# Designing a minibinder against a MoaF-related protein

The target is a MoaF-related domain-containing protein from Streptomyces, possibly just one domain of it.

Target sequence: MDTIGQTWAVDFGVDTPLGAGPFVATIRFDSTSKAVIVVTKGPGTLQGLTQNITYTSTRLRPCQYAITWHEPKTGAYVTQVEDFTARRVYDNILYGTKFFHMTGKLSRVR

Starting binder, a helical minibinder of 80 residues: NKKEIFEKAQDLYIKVLPLLLTADSKNKKEYIKELDEIAEKFKKTGNLEELKESLLKLLEKVKEEVDDVEAVEEVMEIVR

Modelled complex:
């Protein structure tokens, strides 16, 4: 599955380890290694946070990928399993000194 | 200049948030709620100095309840 040129949203719901209320981010895949992440809904001033990332992607099976990146603004290290068949993201974030785990619903924006 | 003020506030939020998320404090949820209220007030007023002052007051409370006081004090210096 080729996601280049596409934008996908991950909806983590209303209660995440990062805070209460809706948390939604988009990933725009610009190339095989470059993407833009935007927090479109989030707590505090996280909403609107935009990061240009360099990511790596490993195909685990058809339409299922493990992707990883470092976030230049937050300092977080992120590993996601993105399952485009099940429309799920399994997100693992090292932020500060601790790992956080959350699951989101994946949908295509454009 | 408004963009720079917002980006500074966002940067401070990003530095304070992980301290609260990783602190071994019984009041963690309440401190995160207070942080979000401080951020919501900043969105309405644009007042960066008020934001900084409120963040320092929050961090003083957190400092009293955590083992790693140095981590809290490092972030307080960044906020100042």
């Amino acid at each position: 599955m080729d996601t280049i040129g596409q934008t996908w949203a991950v909806d983590f719901g209303v209660d995440t380890p990062l805070g209460a209320g809706p948390f939604v981010a988009t990933i725009r895949f610009d190339s095989t290694s470059k993407a833009v992440i935007v927090v479109t809904k989030g707590p505090g001033t996280l909403q609107g946070l935009t990061q240009n990332i360099t990511y790596t992607s490993t195909r685990l099976r058809p339409c299922q990928y493990a992707i990883t990146w470092h976030e230049p603004k937050t300092g977080a290290y992120v590993t996601q399993v993105e399952d485009f068949t099940a429309r799920r993201v399994y997100d693992n974030i090292l932020y500060g000194t601790k790992f956080f785990h959350m699951t989101g619903k994946l949908s295509r924006v454009r | 200049n408004k963009k720079e003020i917002f980006e500074k506030a966002q940067d401070l939020y990003i530095k304070v948030l992980p301290l609260l998320l990783t602190a071994d404090s019984k009041n963690k949820k309440e401190y995160i709620k207070e942080l979000d209220e401080i951020a919501e007030k900043f969105k309405k007023t644009g007042n960066l100095e008020e934001l900084k002052e409120s963040l320092l007051k929050l961090l003083e409370k957190v400092k009293e309840e955590v083992d790693d006081v140095e981590a809290v004090e490092e972030v307080m210096e960044i906020v100042r």

The target's site combines loop residues, including P17 to G19, P43 to Q47, K73 and T74, with strand residues such as L49, Y95, K98 and F100. All structures and changes in binding here are predictions, not measurements.

Each variant is compared with the parent sequence, the best design so far. Residues belong to the binder unless marked as the target's.

## 1. F6L/P18D

On helix 1, F6 rests against target T45 and P18 against target Y95. How do leucine and aspartate fare?

Result: The variant ranks lower, with no reliable pose. Putting a charge against the aromatic ring may be costly, though neither change is tested alone.

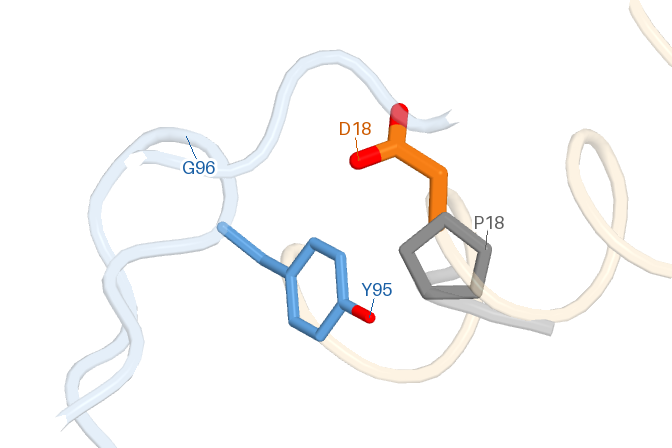
P18D near target Y95 and G96, with the old side chain gray, the new one orange and target residues blue. Only one of the repeated predictions is pictured each time, with dashes for its possible hydrogen bonds; a bond that most other predictions lack is treated as absent in the text.

## 2. A39V/E40K

On helix 2, A39 touches target G44, which E40 only grazes. What do added bulk and a reversed charge do?

Result: The ranking is about the same, and the parent stays. V39 still meets target G44, while K40 finds no lasting partner, suggesting some tolerance at this edge.

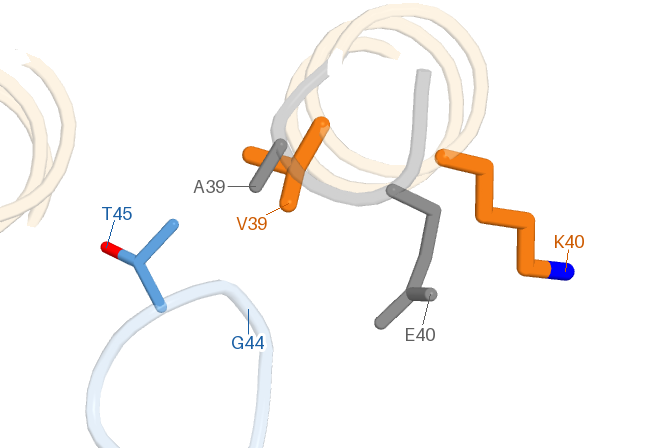
A39V/E40K near target G44 and T45.

## 3. L17S/L21N/F42H

L17 contacts target Y95, L21 lies against target L18, Y95 and F100, and F42 brushes target T45. What happens when all three become polar?

Result: A weaker binder is expected, and no pose is convincing. Small polar groups probably cover this hydrophobic patch less well than the leucines.

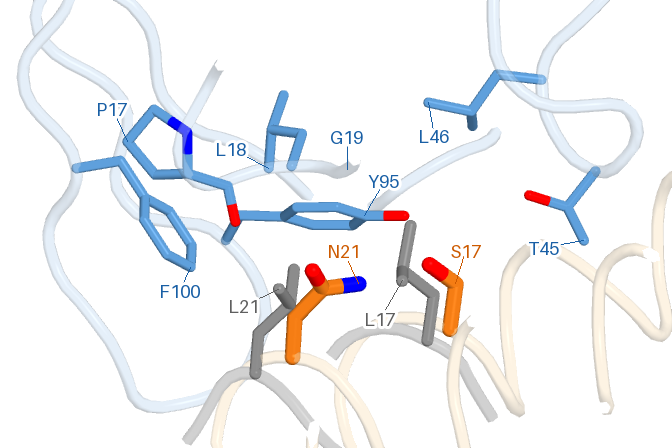
L17S and L21N near target L18, Y95 and F100.

## 4. F6R/I14V

F6 touches target T45. I14 contacts target L49 and T74, and its backbone hydrogen-bonds to target Y95. How do arginine and a shorter branched side chain compare?

Result: The modelled interaction gets weaker, with no dependable pose. Valine may leave a gap, but arginine could also be responsible.

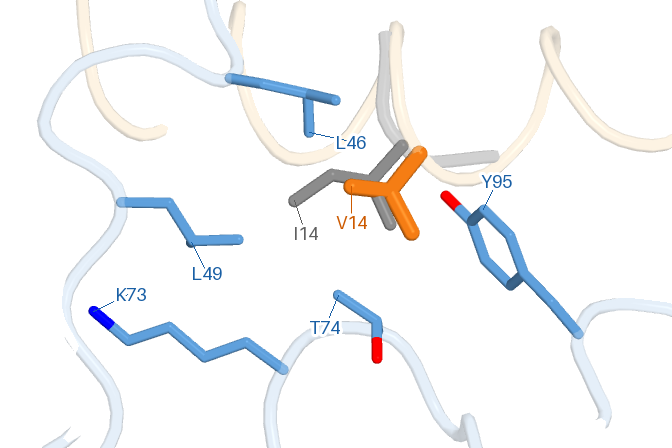
I14V overlaid on the parent's pose, near target L49, T74 and Y95.

## 5. L21H/K43R

L21 sits in the target's hydrophobic patch. K43, on helix 2, touches target T45 and hydrogen-bonds to the backbone of target G44. What follows from histidine and arginine here?

Result: This pair ranks lower and has no trustworthy placement. Arginine keeps the charge, so the polar ring at 21 is the likelier cause.

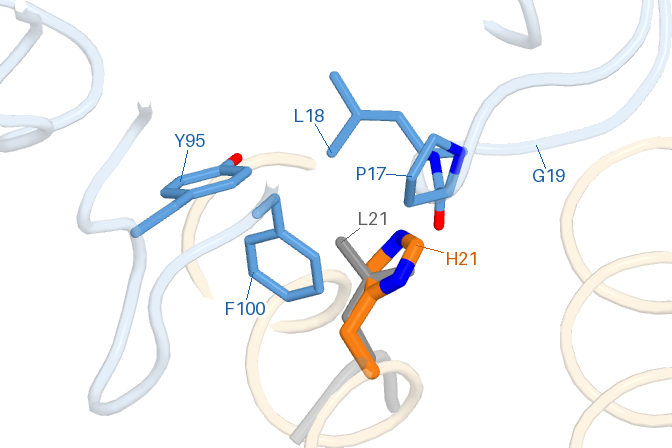
L21H overlaid on the parent's pose, near target L18, Y95 and F100.

## 6. Y13R/P18V/A39V

Y13 covers target G44 and L46, P18 meets target Y95, and A39 meets target G44. What is the effect of an arginine and two valines?

Result: Predicted binding weakens, and the pose is uncertain. V39 is tolerated in variant 2, which points toward the lost tyrosine ring or V18.

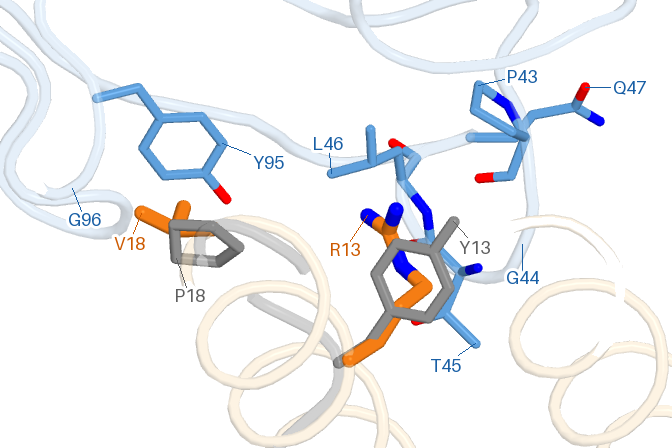
Y13R and P18V overlaid on the parent's pose, near target G44, L46 and Y95.

## 7. K2A/D36N

K2 has no lasting target contact, and D36, on helix 2, skims target P43 and G44. What does removing both charges do?

Result: The variant ranks lower, without a reliable pose. Such faint original contacts do not explain the drop.

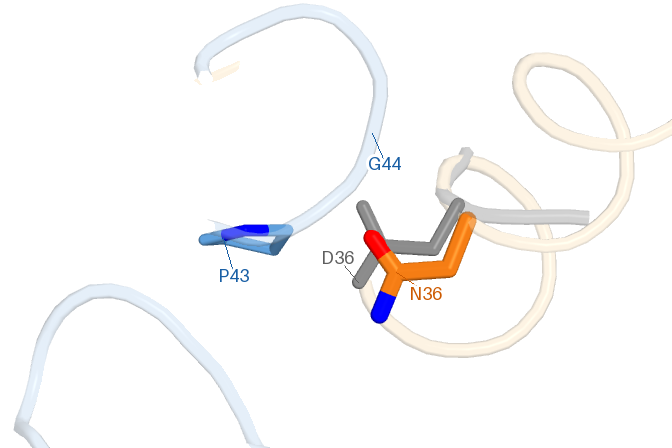
D36N overlaid on the parent's pose, near target P43 and G44.

## 8. T22S

T22, at the end of helix 1, leans on target K98. What difference does removing its methyl group make?

Result: The variant is expected to be a stronger binder and becomes the parent. S22 keeps that contact and hydrogen-bonds to target T97, perhaps because the smaller side chain positions its hydroxyl more freely.

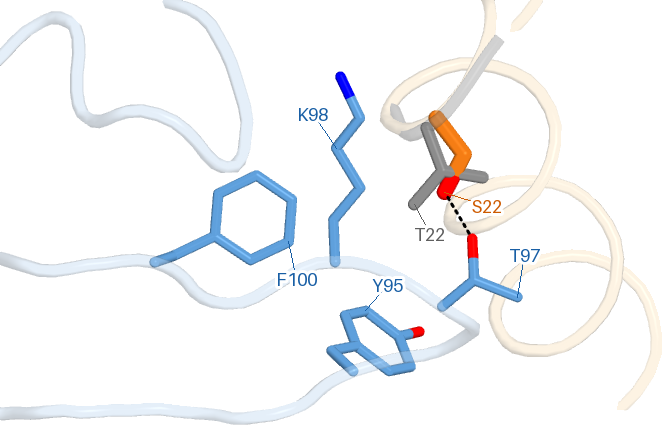
T22S near target T97 and K98.

## 9. P18T/D36N

P18 contacts target Y95, while D36 is barely within reach of target P43 and G44. How do threonine and asparagine perform together?

Result: The modelled interaction gets stronger, and both changes are kept. T18 still meets target Y95, N36 hydrogen-bonds to the backbone of target L18, and D24 forms a salt bridge with target K98. I14 and L17 lose their contacts with target Y95. Replacing proline may relax helix 1, while asparagine adds a hydrogen-bond donor.

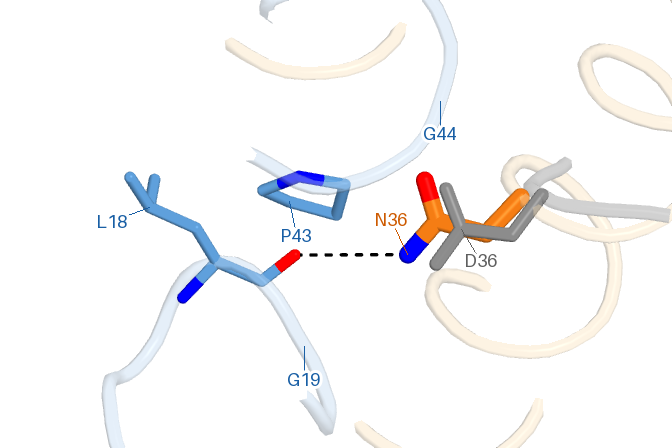
D36N near target L18, G19, P43 and G44.

## 10. T18P/S22T

T18 touches target Y95, and S22 hydrogen-bonds to the backbone of target T97. What happens when both revert, leaving N36 in place?

Result: The variant ranks far lower. P18 still meets target Y95, but T22 loses the hydrogen bond, I14 leaves target L46 and L49, and L21 leaves target L18. N36 seems insufficient without the helix 1 changes, consistent with variant 7.

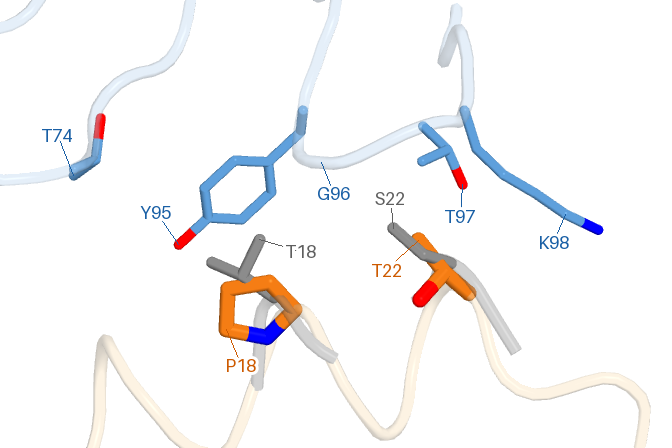
T18P/S22T near target Y95, T97 and K98.

## 11. Y13G/I14P

Y13 lies over target G44 and L46, and I14 against target L46, L49 and T74. How do glycine and proline behave here?

Result: A much weaker binder is expected, with no credible pose. The changes remove hydrophobic bulk and probably disrupt helix 1.

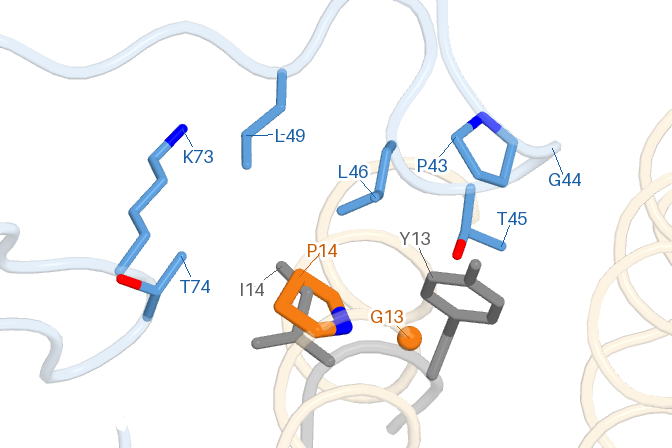
Y13G/I14P near target G44, L46, L49 and T74.

## 12. F6N/A23S

F6 rests on target T45, and A23, in the loop after helix 1, grazes target K98. What comes of making both polar?

Result: The variant ranks higher and takes over as parent. N6 has no lasting contact and S23 remains marginal, but T18 now reaches target T74 and S22 reaches target Y95. The helix may settle differently. The phenylalanine appears dispensable, so its loss alone may not explain variants 1 and 4.

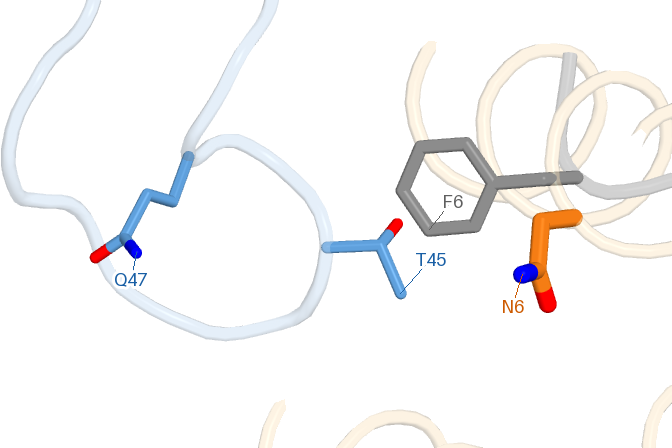
F6N near target T45 and Q47.

## 13. L21F

L21 nestles against target L18, Y95 and F100. How does an aromatic ring compare?

Result: The modelled interaction gets much weaker. F21 keeps those partners and adds target P17, but T18 loses target T74, S22 loses target Y95, and K43 loses target T45. Despite new contacts elsewhere, the bulkier ring may seat the binder less well.

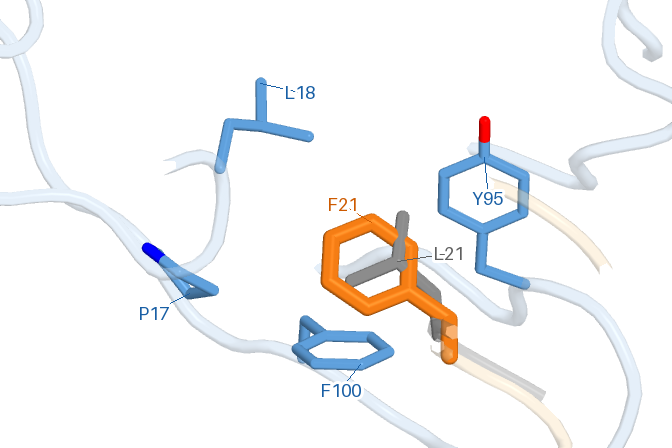
L21F near target P17, L18, Y95 and F100.

## 14. Q10E/I14M/S23K

Q10 hydrogen-bonds to the backbone of target T45 and touches target L49. I14 contacts target L49 and T74, and S23 brushes target K98. What do two charges and a methionine do?

Result: The ranking falls sharply, and no pose is reliable. Glutamate lacks glutamine's donor group, methionine changes the packing shape, and lysine may repel target K98. Any of these could contribute.

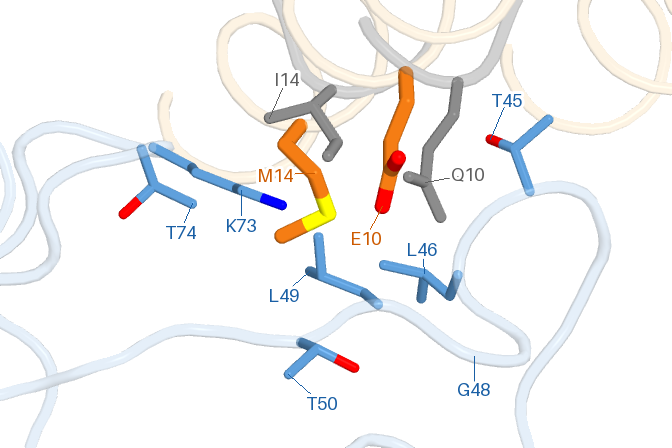
Q10E and I14M near target T45, L49 and T74.

## 15. N27S/K28R/L51F

K28, on helix 2, is at the fringe of target K98 and F100. Neither loop residue N27 nor L51, on helix 3, steadily touches the target. How does this combination fare?

Result: A stronger binder is expected, and all three changes carry forward. R28 lies against target F100, while S27 and F51 make no lasting contact. Arginine's flat, charged group plausibly suits the ring, although its contribution is not isolated.

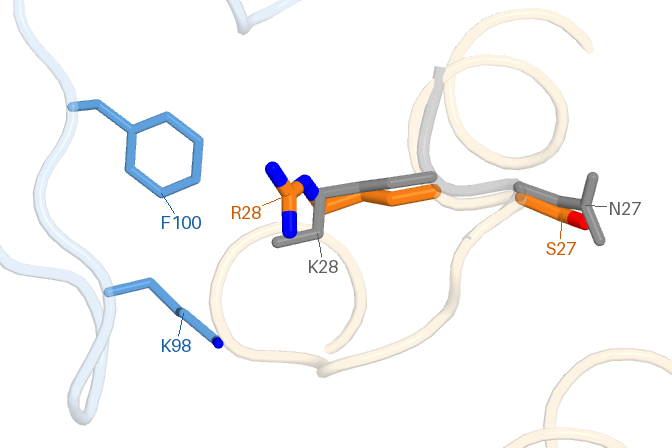
N27S and K28R near target K98 and F100.

## 16. S23E/K43N

S23 lightly touches target K98, and K43 hydrogen-bonds to the backbone of target G44. What is the effect of glutamate and asparagine?

Result: The variant ranks far lower and adopts a different pose. E23 has no lasting partner, and N43 bonds to the backbone of target F99 instead. Asparagine may be too short to hold the original anchor.

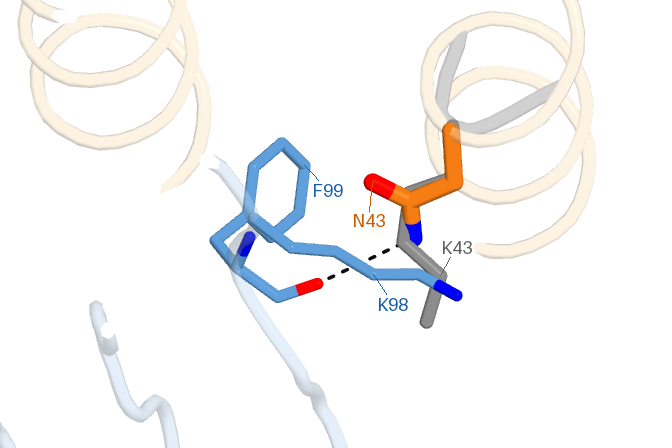
K43N near target K98 and F99, with the parent binder overlaid on the variant's pose.

## What this target wants

The best design is variant 15, which carries F6N/P18T/T22S/A23S/N27S/K28R/D36N/L51F. It ranks far higher than the start, with a confidently predicted interface.

Final sequence: NKKEINEKAQDLYIKVLTLLLSSDSKSRKEYIKELNEIAEKFKKTGNLEEFKESLLKLLEKVKEEVDDVEAVEEVMEIVR

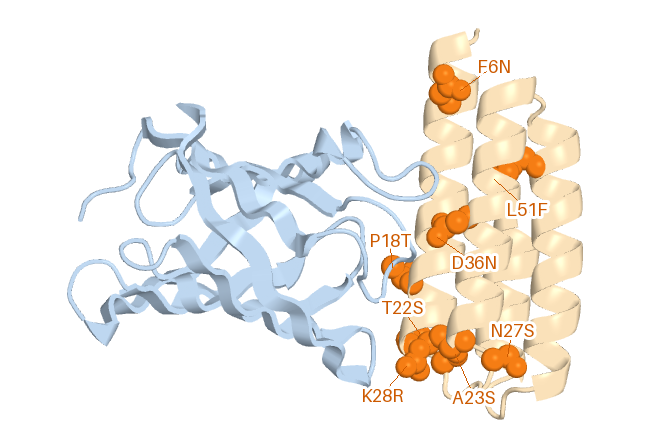
The final complex, with the target pale blue, the binder pale orange and side chains that differ from the start as orange spheres.

The predictions favor a hydrophobic face on helix 1: aromatic Y13 over target G44 and L46, branched I14 against target L49 and T74, L17 on target L46, and L21 among target P17, L18, Y95 and F100. Small hydroxyl side chains, T18 and S22, suit the surface around target Y95.

Around this face, they favor hydrogen-bond donors that reach the target's loop backbone: Q10 to target T45, N36 to target L18, and K43 to target G44. Acidic D24 pairs with target K98, R28 covers target F100, and A39 sits beside target G44.

They disfavor phenylalanine at 21 and a return to proline at 18 with threonine at 22. Polar residues at 21, replacements at 10, 13 or 14, and a shorter side chain at 43 also look risky, though that evidence comes only from combined changes.